# Designing a minibinder for a bacterial enolpyruvate transferase domain

An arginine stands out on one of the target's helices, a positive charge beside a run of hydrophobic side chains. The target is a bacterial enolpyruvate transferase domain-containing protein, and the binder is an 82-residue minibinder built on β-strands. All structures and outcomes here are model predictions, and experiments might disagree.

Target sequence: MSTQRNYQVLPGGNITGQIRVPGDKSISHRAVIFGAIADGITEVTGFLEGEDALATLSAFRQMGVTIEGPDAGKVMIHGVGIHGLSAPTTPLDLGNSGTSMRLLCGLLSGQAFNSTLIGDSSLAKRPMGRVIDPLAKMGSVVASNEGRLPLHVQGGNTLYAMEYALPMASAQVKSCLLLASLYAEGATTTIEPAPTREHL

Starting binder: DYAAADFVVKKDDKRVAFFVDAASPKKNDDGTYDYNFLALVAKRKGDKSDKPKFVAGTIPLGPDDKVSISLDDDKVTITVTS

Each candidate mutates the reference, the best binder so far, which is initially the starting design.

## Candidate 1

The Leu40→Ile/Ala42→Leu/Val76→Ile variant is dropped, as it is predicted to bind much worse. On the binder's third strand, Leu40 lies against target Phe34, Ile37 and Ala38, whereas Ile40 keeps only Phe34. Leu42 leaves target Ile82 for Ile37, Ala38 and Leu182, and Ile76 adds packing on target Val9. The binder shifts, suggesting that the reshaped strand fits the helix poorly.

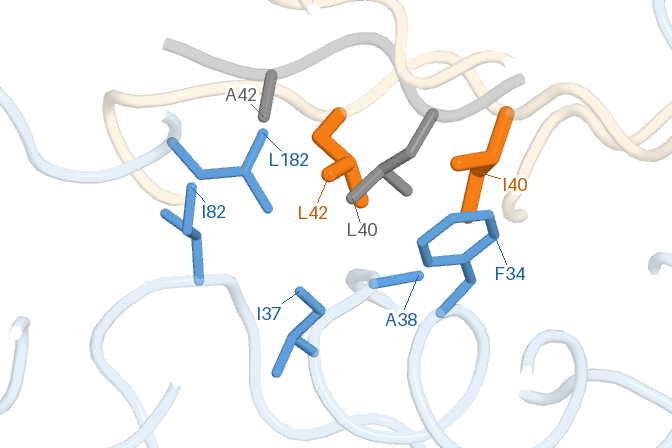
Leu40→Ile and Ala42→Leu near target Phe34, Ile37, Ala38 and Ile82, with old side chains gray, new ones orange and target residues blue. In every panel, a dashed line is a polar contact in that particular model; the text goes by what most predictions agree on, which may be fewer bonds.

## Candidate 2

Binding-wise, Asp6→Glu/Val55→Ile is predicted to be an improvement, and it becomes the reference. Asp6, on the first strand, only grazes the target. One methylene longer, Glu6 forms a salt bridge with target Arg30, hydrogen-bonds to Ser175 and packs against Leu178. Ile55 keeps target Val9 but loses Pro11, so the glutamate is the likelier source of the gain.

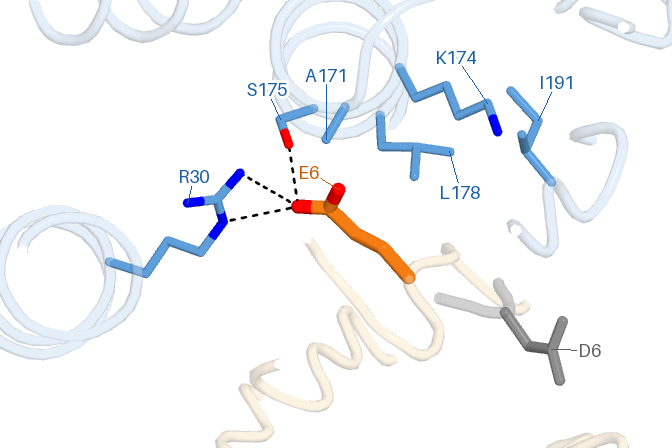
Asp6→Glu near target Arg30, Ser175 and Leu178, with the old binder laid onto the new pose.

## Candidate 3

As a variant of the reference, Asn36→Ile/Lys45→Pro is a much weaker binder in the prediction. Both positions go from glancing contact to packing, Ile36 on target Pro22 and Pro45 on target Tyr183. Elsewhere, binder Asp1 loses its bonds to target Ser26 and Arg30. The local contacts do not explain so large a decline.

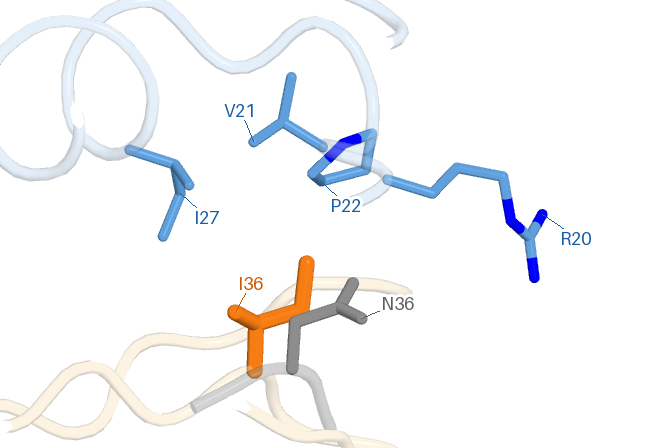
Asn36→Ile beside target Val21, Pro22 and Ile27.

## Candidate 4

The Ala17→Ser/Lys75→Arg variant is set aside, with weaker predicted binding. Arg75 adds a hydrogen bond to target Gln8. Ser17 keeps the alanine's contacts with target Phe34 and Leu182, but a hydroxyl may be costly between such hydrophobic neighbors.

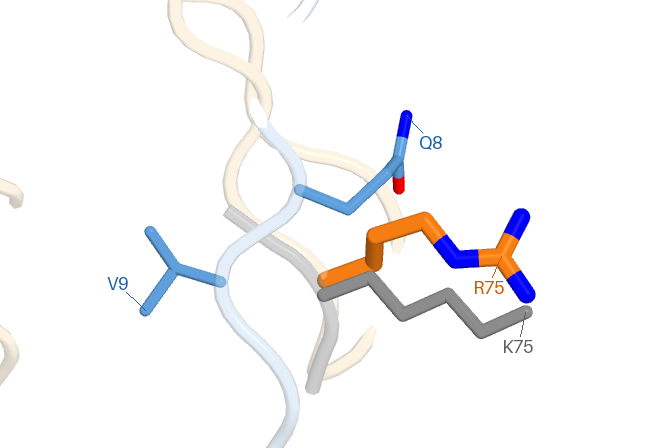
Lys75→Arg beside target Gln8 and Val9.

## Candidate 5

With Phe19→Asp/Ala42→Val/Asp65→Glu/Lys66→His, predicted binding is severely impaired. On the second strand, Phe19 covers target Ser26, Ile27 and Arg30. Asp19 gives up the first two and forms a salt bridge with Arg30, while the pose shifts and binder Glu6 loses its own bridge. The two acids may compete for one arginine. Contacts at the other mutated positions are unchanged.

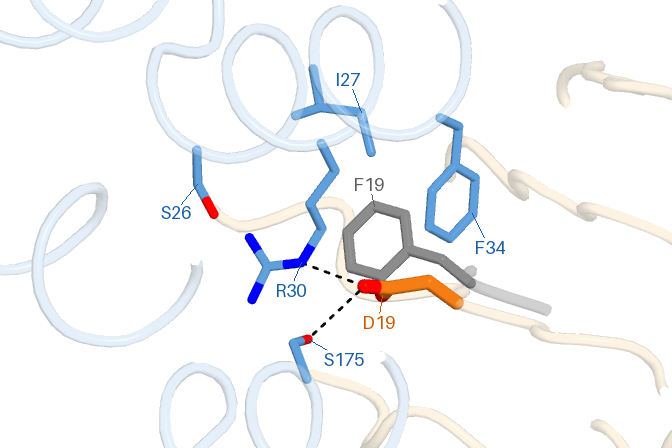
Phe19→Asp among target Ile27, Arg30 and Ser175.

## Candidate 6

Glu6→Gln/Tyr33→Phe is expected to bind more weakly than the reference. Gln6 still hydrogen-bonds to target Ser175, but its neutral amide cannot form the salt bridge with Arg30. Phe33 gains a contact with target Arg197, yet the result suggests that the charge at position 6 matters more.

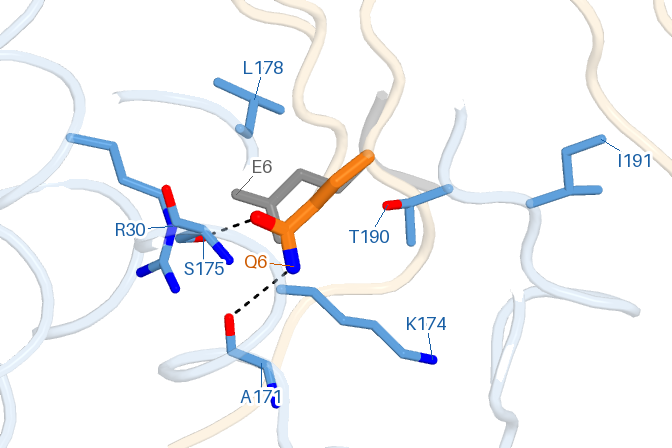
Glu6→Gln near target Arg30, Ala171 and Ser175.

## Candidate 7

The Ala3→Pro/Val8→Leu/Ala22→Pro/Lys45→Pro variant is kept as the new reference, since it is predicted to bind better. The longer Leu8 adds target Ser181 to the valine's contacts with Leu178 and Leu182, and Pro45 rests on target Tyr183. Pro3 and Pro22 have little or no target contact, though they may stiffen the backbone. Credit cannot be divided, but Pro45, also present in candidate 3, is evidently tolerable here.

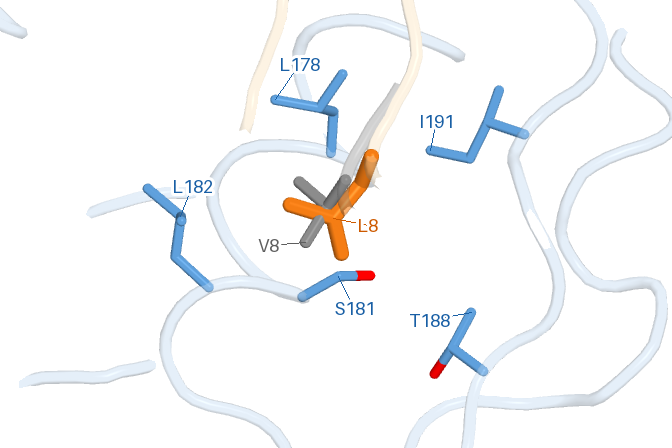
Val8→Leu against target Leu178, Ser181 and Leu182.

## Candidate 8

For Glu6→Lys/Asp21→Phe/Lys53→Arg, modelled binding is badly impaired. Lys6 loses the links to target Arg30 and Ser175, plausibly because the arginine repels it. Phe21 spreads over target Ser26, Ile27 and Arg30, while binder Phe19 and Leu38 lose Ile27, which hints at crowding. Position 53 remains peripheral.

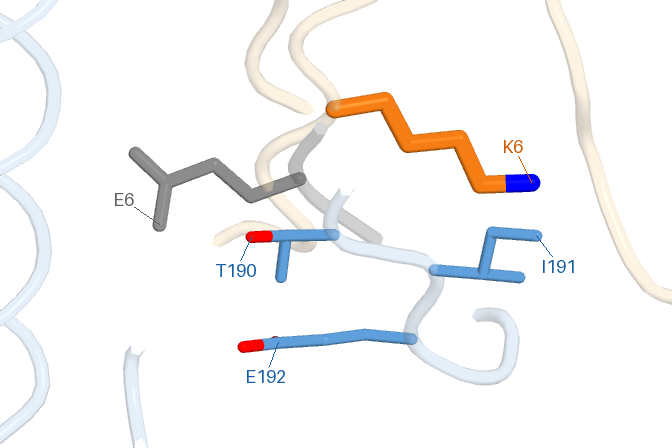
Glu6→Lys near target Thr190, Ile191 and Glu192, with the old binder laid onto the new pose.

## Candidate 9

Ser24→Gln/Phe37→Ile/Lys53→Pro is computed to be a far weaker binder than the reference. The model cannot place it reliably, so its contacts are unknown. Of the original residues, only Phe37 packs firmly, on target Val9. Losing that ring could be responsible, as could a proline in the fourth strand, where it removes a backbone hydrogen-bond donor.

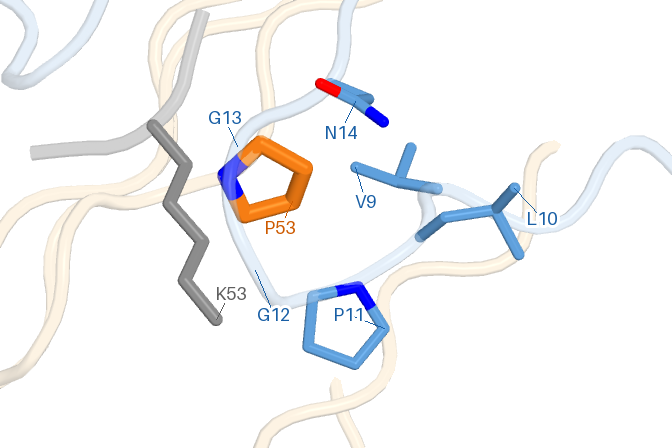
Position 53, the site of Lys53→Pro, near target Val9, Pro11 and Gly12.

## Candidate 10

The Glu6→Phe/Arg15→Asn/Ala23→Asp/Ala39→Tyr variant is discarded, with much poorer predicted binding. Phe6 packs along the target helix from Ala171 to Leu178 but offers Arg30 no counter-charge. The shorter Asn15 loses the backbone hydrogen bond to target Ala184. Tyr39 reaches target Val9 as binder Phe37 loses it, and Asp23 has no lasting contact. New packing apparently cannot replace the polar links.

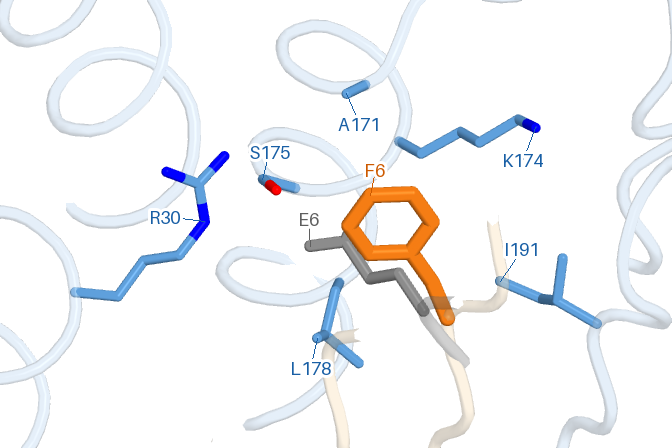
Glu6→Phe near target Arg30, Lys174, Ser175 and Leu178.

## Candidate 11

With Phe19→Leu/Leu38→Ala/Pro45→Ala, predicted binding falls sharply. Leu19 and Ala45 retain their predecessors' partners. Leu38, on the third strand, spans target Val21, Ile27, Arg30 and Phe34, whereas Ala38 reaches only Phe34. A gap in the middle of the interface is the likeliest cause.

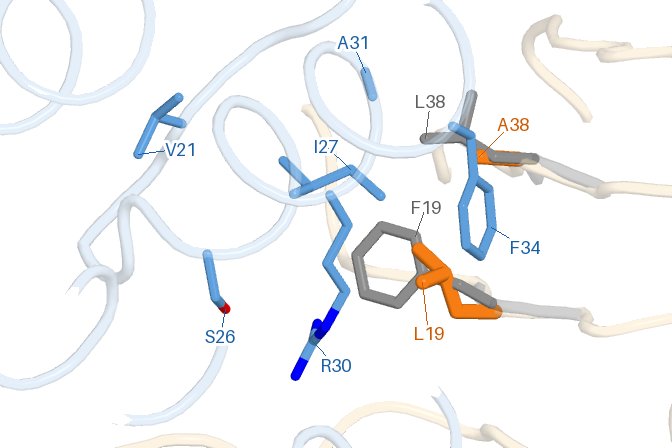
Leu38→Ala and Phe19→Leu facing target Ile27, Arg30 and Phe34.

## Candidate 12

As a variant of the reference, Phe19→Met/Ile55→Val/Pro60→Glu is predicted to bind far more weakly. Met19 leaves target Ile27 and extends toward Phe34, Leu178 and Leu179, while Val55 keeps target Val9. Glu60 trades the proline's packing on target Tyr7 for a backbone hydrogen bond. Binder Leu8 and Phe37 also lose hydrophobic contacts, so no single culprit emerges.

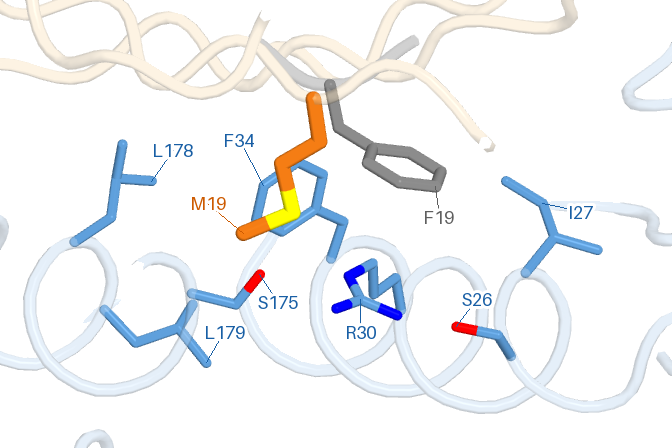
Phe19→Met among target Arg30, Phe34, Leu178 and Leu179.

## Candidate 13

The Phe19→Val/Pro45→Phe/Pro63→Gly variant is dropped for weaker predicted binding. The short Val19 holds target Arg30 and gains Phe34 but loses Ile27. Phe45 extends the loop's packing from target Tyr183 to Ile82, His83 and Leu182, and Gly63 stays marginal. The broader contact may not offset the loss of Ile27 and the flexibility of two loops stripped of proline.

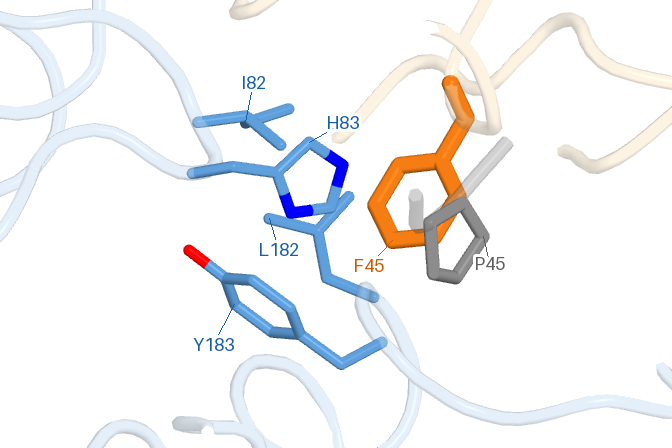
Pro45→Phe near target Ile82, His83 and Tyr183, with the old binder laid onto the new pose.

## Candidate 14

Binding-wise, Phe19→Trp/Leu40→His is predicted to be greatly impaired. No trustworthy binding arrangement emerges. Tryptophan may be too bulky beside target Ile27 and Arg30, and polar histidine probably suits the Phe34, Ile37 and Ala38 patch less well than leucine.

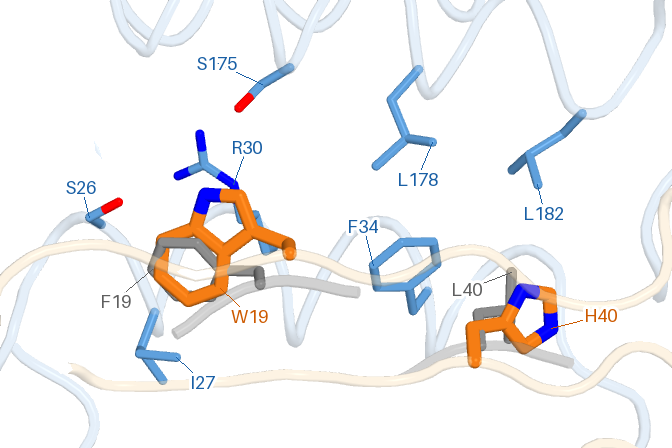
The sites of Phe19→Trp and Leu40→His near target Ile27, Arg30 and Phe34.

## Candidate 15

Asp1→Glu/Ala5→Phe is expected to be a weaker binder than the reference. Position 1 only brushes the target either way, and Phe5 creates a contact with target Pro195. However, binder Leu8 loses target Leu182 and binder Phe37 loses target Val9, so a gain at the rim may come at the expense of established packing.

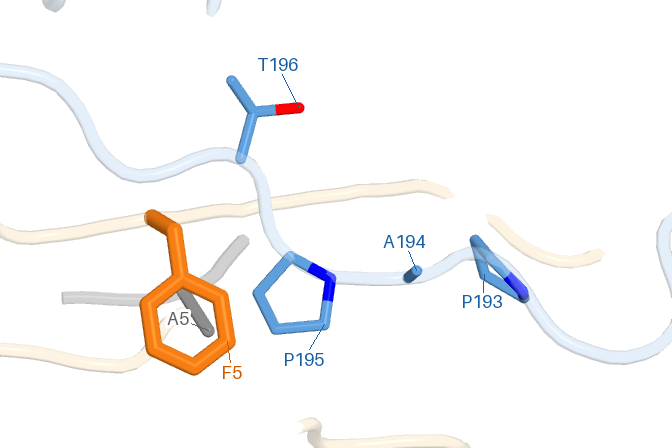
Ala5→Phe beside target Pro193, Pro195 and Thr196.

## Candidate 16

The Lys10→Glu/Phe19→Met/Asn36→Ile variant becomes the reference, with stronger predicted binding. At position 10, the hydrogen bond moves from the backbone of target Ala184 to that of Thr188. Met19 preserves the phenylalanine's contacts with target Ile27 and Arg30, unlike in candidate 12. Ile36 packs on target Val21 and Ile27, where asparagine meets Pro22. Together they may cover Ile27 better, though both also occur in rejected candidates and seem to depend on context.

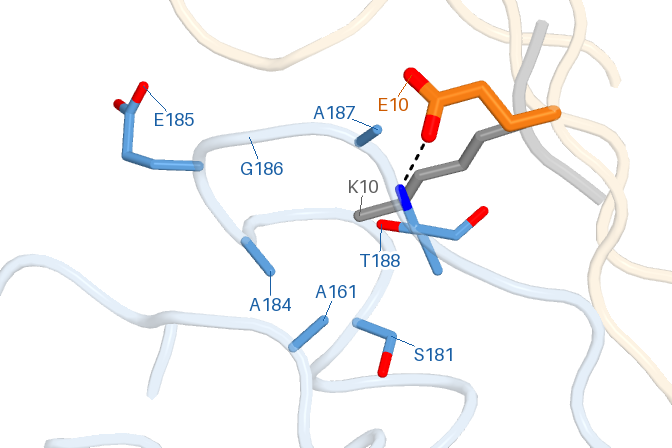
Lys10→Glu beside the target loop from Ala184 to Thr188.

## Candidate 17

With Ala42→Ile/Ile78→Val, modelled binding is impaired. Val78 keeps the sixth strand's backbone pairing with target Tyr7. Ile42 retains target Ile82 and adds Leu182, but binder Leu8 loses Leu182 and Thr188. As all three enlargements of Ala42 occur in rejected candidates, space there may be limited.

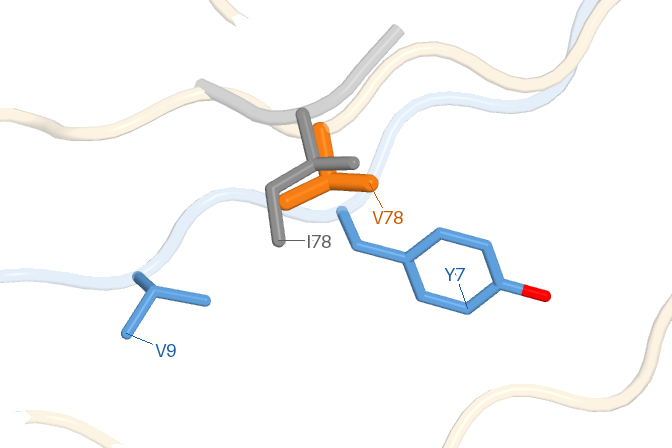
Ile78→Val beside target Tyr7 and Val9.

## The final design

Candidate 16 is the best overall, combining the mutations of candidates 2, 7 and 16. It is predicted to bind far better than the start, with a confidently modelled interface.

Final binder: DYPAAEFLVEKDDKRVAFMVDPASPKKNDDGTYDYIFLALVAKRPGDKSDKPKFIAGTIPLGPDDKVSISLDDDKVTITVTS

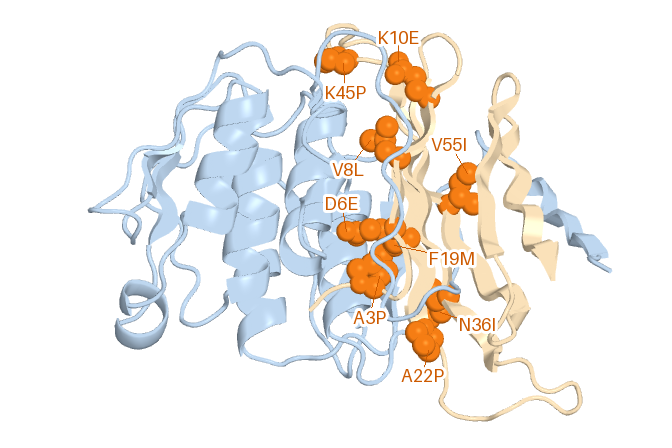
The final complex, with the target pale blue, the binder pale orange and side chains that differ from the start as orange spheres.

## What the target wants

No mutation is tested alone, so these preferences are inferences. The predictions favor glutamate at binder position 6, long enough to reach target Arg30 and Ser175. They also favor hydrophobic coverage of the target helix from Ile27 to Ala38, with leucines at 38 and 40, methionine or phenylalanine at 19, and isoleucine at 36 in the final context. Binder Leu8 and Arg15 engage the region around target Leu182 through packing and backbone hydrogen bonds, respectively.

Binder residues 76 to 82 pair through their backbone with the target's N-terminal strand, supported by binder Phe37 on target Val9 and binder Asp65 on target Arg5.

The predictions disfavor neutral or positive residues at binder position 6, polar ones at 17 and 40, aspartate or tryptophan at 19, shrinking Leu38 and enlarging Ala42. Extra contacts at the rim do not appear to repay losses at the center.